The target is the phosphatase YfbT from Dermatophilus congolensis. The site is a patch of helix and loop where nonpolar side chains lie among glutamates, and the binder is a 64-residue minibinder.

Target sequence: MAFYGGMTSAAELIAPCRALLMDMDGTLVNSNAAVERAWAAWAQAVGADPQEVLSFCHGQPVPVTMRRFAPQWSEERIVEEVERHIAREVEDVADVTLMPGALELTQWLDEQDMPWAVVTNSPGELARRRLAAAGLQPPVLVTASDVTAPKPAPDPYEYAAELLAVLPSEALAVEDSPAGLAAGREAGCVTVAVMGACDADLVLADPDELLMLLREVHEQ

Starting binder: MPRRTPDDLPLTPEEEERFEQLMDYNAERLDAALASGSSSSDSALEAYYERYDRYLDAFEAEND

Folding the sequences together gives this model.
Amino acid sequence: MAFYGGMTSAAELIAPCRALLMDMDGTLVNSNAAVERAWAAWAQAVGADPQEVLSFCHGQPVPVTMRRFAPQWSEERIVEEVERHIAREVEDVADVTLMPGALELTQWLDEQDMPWAVVTNSPGELARRRLAAAGLQPPVLVTASDVTAPKPAPDPYEYAAELLAVLPSEALAVEDSPAGLAAGREAGCVTVAVMGACDADLVLADPDELLMLLREVHEQ
Amino acid sequence: MPRRTPDDLPLTPEEEERFEQLMDYNAERLDAALASGSSSSDSALEAYYERYDRYLDAFEAEND
Repeated sequence: MAFYGGMTSAAELIAPCRALLMDMDGTLVNSNAAVERAWAAWAQAVGADPQEVLSFCHGQPVPVTMRRFAPQWSEERIVEEVERHIAREVEDVADVTLMPGALELTQWLDEQDMPWAVVTNSPGELARRRLAAAGLQPPVLVTASDVTAPKPAPDPYEYAAELLAVLPSEALAVEDSPAGLAAGREAGCVTVAVMGACDADLVLADPDELLMLLREVHEQ
Repeated sequence: MPRRTPDDLPLTPEEEERFEQLMDYNAERLDAALASGSSSSDSALEAYYERYDRYLDAFEAEND
């Protein structure tokens, strides 16, 4: 009996993958209110439209957002303002929580001894503070402090795959942002969009749906 | 300067093939870095050898 070729199911995309490389903010960690408070305060202080800043800022490195909305600033001023913004964010983690299914997914990965990493455009101190507040301890953490080119460049996902000793093509890049999906795609990962993101190899609602698929594949 | 090699580990045929896949990827990364001009040859080679060592470490841990 001839097999019909060309069928690509979620299971077929997931089955060959050996690792998960997962974004932090908006994917595993719900820091949305904290991120938006910091940017709304910045926008007000500099005379930028808060709604425009909030529509752009998610998933972006802090200096990218500042260059977009304060294009008149020198690089020296950008460096100073970035430092102040990060310091504010480091101090404001009280309402940081987990996205739906994030705890269960990460616990399942640990139970299966399946390699995983957090890959974030957040700088190192902030990433560690938010992960601690959310109660996550990834075996590998790649932050903006660990790479020269942040998302959407492929560098963070390439480095995470390297640290886990997997090919990028064997890893799922799990993301809620266009910049992160572009980074994962350019790295050669299988891309998984969650939390309303799209334009990926697989589009799921949240980490809980990803966990359901992983269990289905690994139980058979 | 002799770097560890996979011959220093008791690899199965599957593990040898796996290491070869990782090293093919490692070579592609080196070639891309040299072609782009975004890093010096010394920096690109350093990154290549760091990945080489990391991949060997992964197999060494599996044989413990």

On the binder's first helix, R18 forms a salt bridge with target E170 while lying against the target's own R18. Binder L22 touches target V166 and L167, Y25 rests on target L167 and P168, and R29 pairs with target E158. On the second helix, R51 touches target E162, R54 pairs with E162 and meets target L163, and Y55 touches target A165. Below, residues numbered above 64 belong to the target, and the rest to the binder unless stated otherwise. All structures and binding changes come from computational prediction, not laboratory measurement.

## Mutant 1: L22M/R54D

Compared with the starting design, the binder carrying L22M/R54D shows a predicted loss of affinity. M22 keeps the contact with L167 but loses V166. D54 loses L163 and puts a negative charge beside E162, replacing a salt bridge with likely repulsion. A new salt bridge between binder E62 and target R18 does not make up the difference, and the starting design remains the current lead.

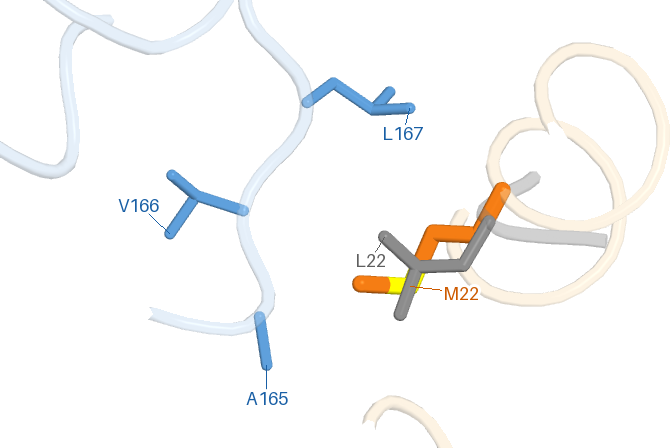
L22M beside target A165, V166 and L167, with the old side chain gray, the new one orange and target residues blue. Here and below, any dashes link polar atoms that lie close in one sampled model; a bond that most other predictions lack is treated as absent in the text.

## Mutant 2: E15Q/E62Q

In the presence of E15Q/E62Q, modelled binding appears enhanced. Neither position, one on each helix, contacts the target steadily before or after, although R54 gains a contact with Y159. Removing two negative charges may suit this acidic site, but direct contacts at these positions do not explain the gain. This mutant becomes the current lead.

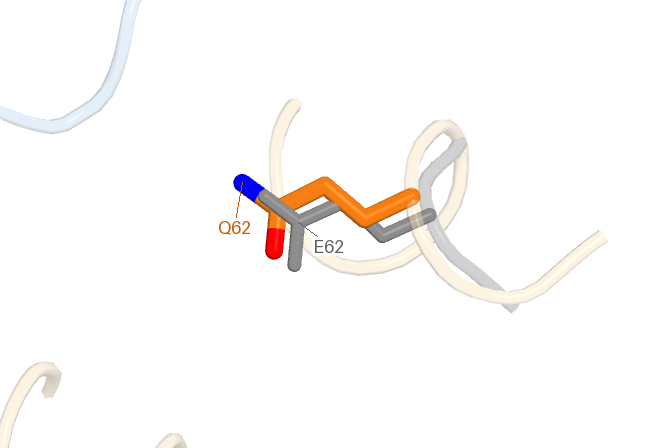
E62Q, with the old binder laid onto the new pose and no target residue close enough to draw.

## Mutant 3: L22R/R51E

The L22R/R51E mutant is predicted to bind far worse than the current lead. In the lead, L22 sits against A165, V166 and L167, and R51 against E162. The mutant cannot be placed reliably on the target, so its contacts are unknown. A charge on the nonpolar loop and an acid beside E162 could both contribute, and neither mutation is kept.

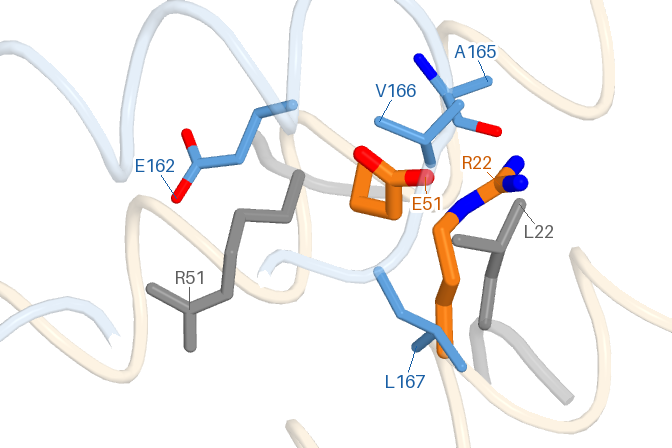
L22R/R51E laid onto the earlier pose, near target E162, A165, V166 and L167.

## Mutant 4: F59L/D64Q

For the current lead, F59L/D64Q is predicted to help binding. On the second helix, F59 has no lasting target contact, whereas L59 reaches A165, which Y55 now leaves. Terminal position 64 makes no steady contact in either form. Leucine may fit better against the small alanine, and losing another acid may help, but the effects are not separated. The current lead now carries E15Q/F59L/E62Q/D64Q.

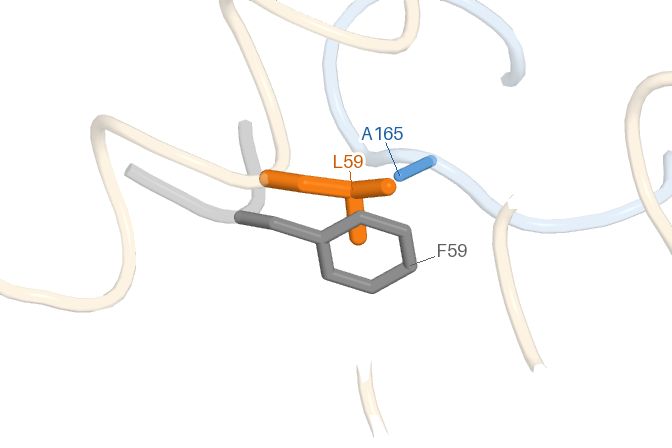
F59L beside target A165.

## Mutant 5: R18E/L22R

Relative to the current lead, the binder carrying R18E/L22R shows a large loss of computed affinity. No dependable binding arrangement emerges. Reversing the charge at position 18 presumably sacrifices the salt bridge with E170, even if it relieves repulsion from target R18, while L22R again replaces the leucine facing the nonpolar loop. The lead is unchanged.

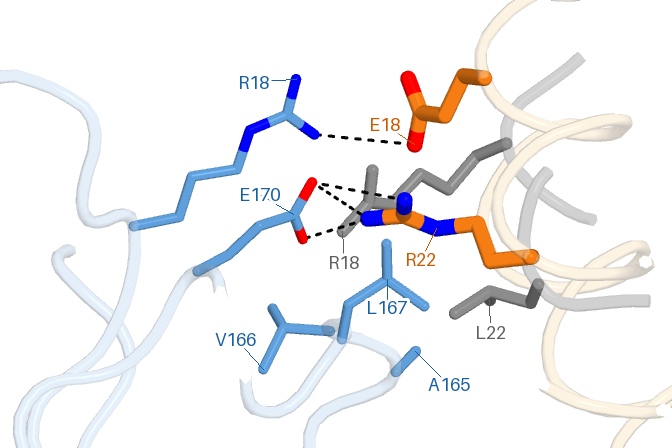
R18E/L22R near target R18, A165, V166, L167 and E170.

## Mutant 6: Y25T/Q62H

With Y25T/Q62H present, predicted binding appears greatly diminished. In the current lead, the Y25 ring lies against L167 and P168, whereas Q62 only grazes L164 and A165. The mutant's placement is uncertain. Threonine is probably too short to replace the ring, although H62 may share responsibility, and both mutations are dropped.

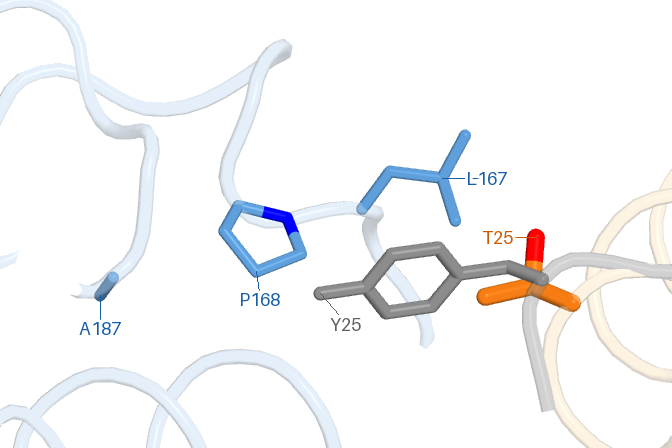
Y25T near target L167, P168 and A187.

## Mutant 7: D31E/A47D

The D31E/A47D mutant is expected to bind about as well as the current lead. Position 31 on the first helix and position 47 on the second have no persistent target contact with either side chain. An added acid thus seems tolerable away from the interface, suggesting that location matters more than net charge alone. The pair is not carried forward.

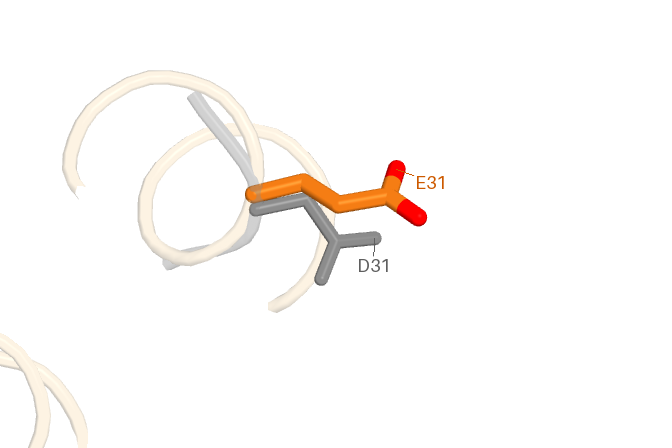
D31E, with no target residue near enough to be shown.

## Mutant 8: R18N/R29E

For this binder, R18N/R29E strongly hinders predicted binding. In the current lead, R18 pairs with E170 and R29 with both E158 and E162, flanking the first helix's nonpolar contacts. The mutant yields no trustworthy complex, but neutral asparagine cannot form a salt bridge, and E29 would likely repel the target's acids. Both arginines are retained.

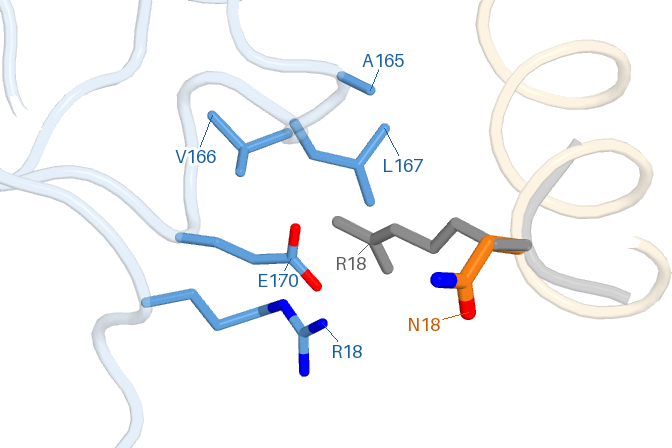
R18N laid onto the earlier pose, near target R18, A165, V166, L167 and E170.

## Mutant 9: L22R/Y55R

Against the current lead, the binder carrying L22R/Y55R shows a steep predicted drop in affinity. The mutations replace the leucine that meets A165, V166 and L167 and the tyrosine that now rests on E162. The new contacts cannot be assigned with confidence. Flexible, charged arginines probably substitute poorly for these packing surfaces, and the lead stands.

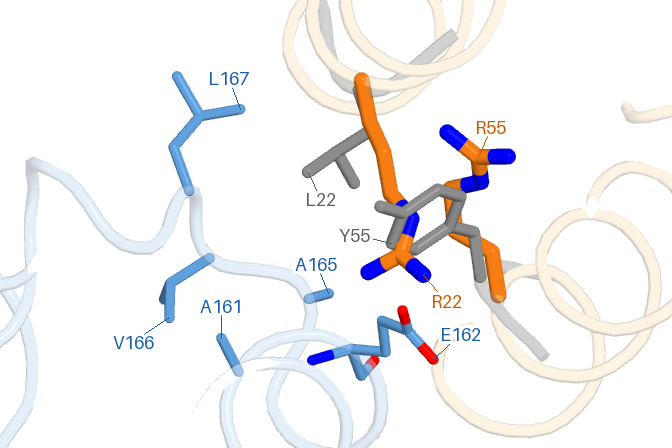
L22R/Y55R laid onto the earlier pose, near target A161, E162, A165, V166 and L167.

## Mutant 10: A35S/Y55R

In the presence of A35S/Y55R, computed binding appears much weaker than the current lead's. A35, on the first helix, has no stable target contact, so suspicion falls on Y55R, although it is not isolated. Arginine might seem a natural partner for E162, yet the mutant finds no well-defined position, which suggests that the ring's shape matters. Neither mutation is adopted.

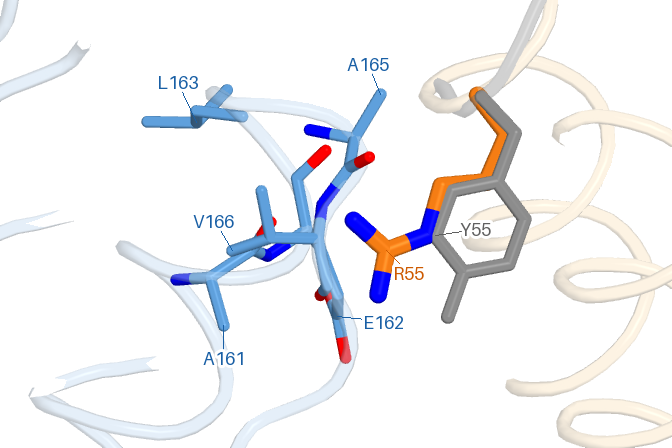
Y55R laid onto the earlier pose, near target A161, E162, L163, A165 and V166.

## Mutant 11: Y25V/L59S

The Y25V/L59S mutant binds far worse than the current lead in the prediction. It shrinks both the side chain covering L167 and P168 and the one touching A165, and its docking is unresolved. As with threonine, valine at position 25 may lack the ring's reach despite being nonpolar, while polar S59 may add to the loss. The pair is discarded.

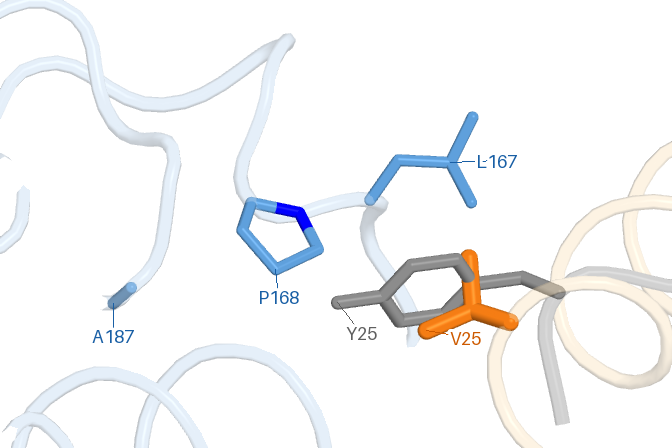
Y25V near target L167, P168 and A187.

## Mutant 12: R29Y/R54V

For the current lead, R29Y/R54V is predicted to hinder binding. Y29 touches E158 and hydrogen-bonds to it, and V54 lies against E162 and L163. However, the salt bridges from both arginines disappear, position 54 loses Y159, and L22 loses L167. Neutral contacts apparently replace charge pairing only in part, so the lead is kept.

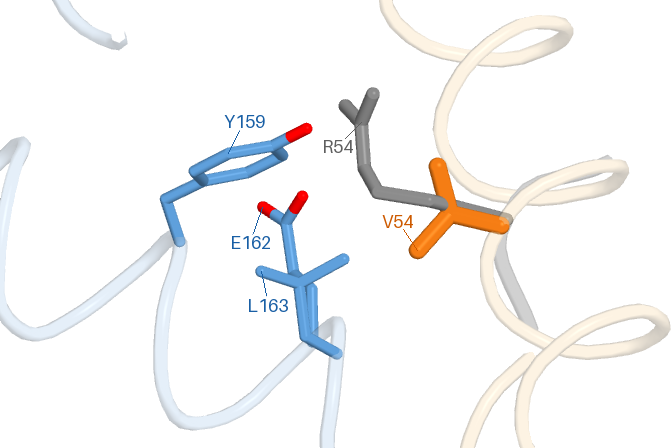
R54V near target Y159, E162 and L163.

## Mutant 13: A58V/Q62R

Compared with the current lead, the binder carrying A58V/Q62R shows a loss of modelled affinity. Late in the second helix, V58 touches A165 as alanine does, and R62 turns a glancing contact into a hydrogen bond with the L164 backbone. Y55 regains A165, but L59 loses it and R54 loses Y159. The larger side chains may shift the helix at a cost that outweighs the new bond, and neither is kept.

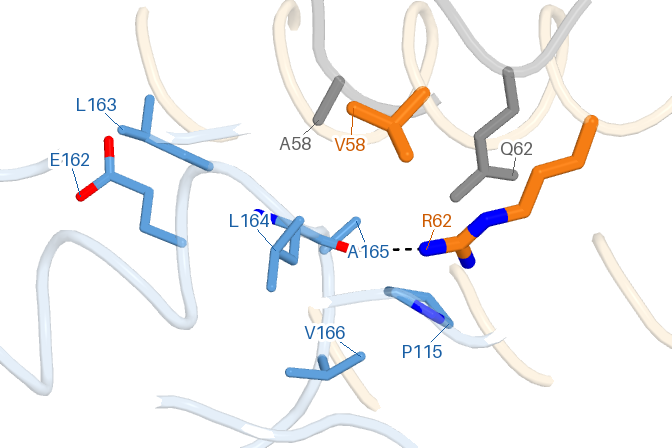
A58V/Q62R near target P115, E162, L163, L164, A165 and V166.

## Mutant 14: R54W/A58Y

With R54W/A58Y present, predicted binding appears sharply diminished. In the current lead, R54 pairs with E162 and touches Y159 and L163, while A58 sits against A165. No reliable complex is obtained for the mutant. Tryptophan cannot supply the salt bridge, and two bulky rings may crowd the second helix off the site. The lead stays as it is.

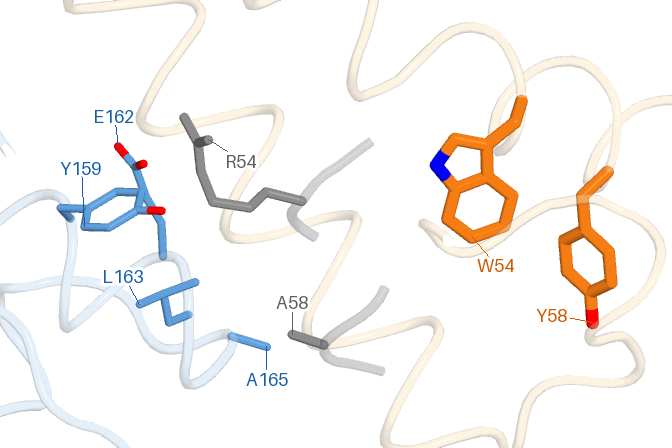
R54W/A58Y laid onto the earlier pose, near target Y159, E162, L163 and A165.

## Mutant 15: R18Q/L22H

The R18Q/L22H mutant is predicted to bind far worse than the current lead. Its position on the target is again uncertain. Glutamine lacks the charge that pairs with E170, and polar histidine probably suits A165, V166 and L167 less well than leucine does. These mutations are not carried forward.

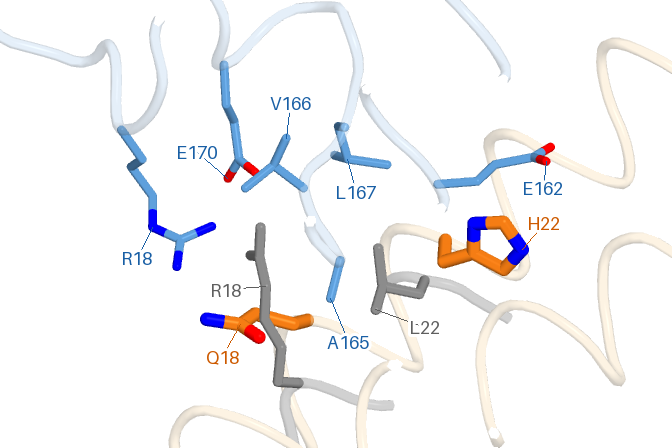
R18Q/L22H near target R18, E162, A165, V166, L167 and E170.

## Final design and target preferences

The best design overall is mutant 4, which carries E15Q/F59L/E62Q/D64Q. It is predicted to bind far better than the starting design, with a confidently modelled interface.

Final binder: MPRRTPDDLPLTPEQEERFEQLMDYNAERLDAALASGSSSSDSALEAYYERYDRYLDALEAQNQ

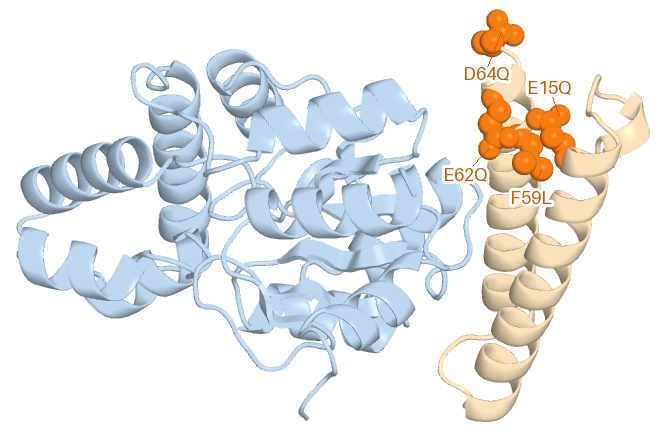
The final complex, with the target pale blue, the binder pale orange and side chains that differ from the start as orange spheres.

The predictions favor a nonpolar center bordered by positive charges. Leucine at position 22 and a tyrosine ring at 25 cover the target loop from A165 to P168, while a small alanine at 58 and leucine at 59 meet A165. Arginines at 18, 29 and 54 form salt bridges with the surrounding E170, E158 and E162, and R51 and Y55 lie against E162. Neutral glutamines accompany the predicted gains at peripheral positions 15, 62 and 64.

The predictions disfavor charged or polar residues at 22, short side chains at 25, arginine at 55, added bulk at 58, and acidic or neutral replacements for the salt-bridging arginines. Because every mutant changes two positions together, each single-position preference remains an inference.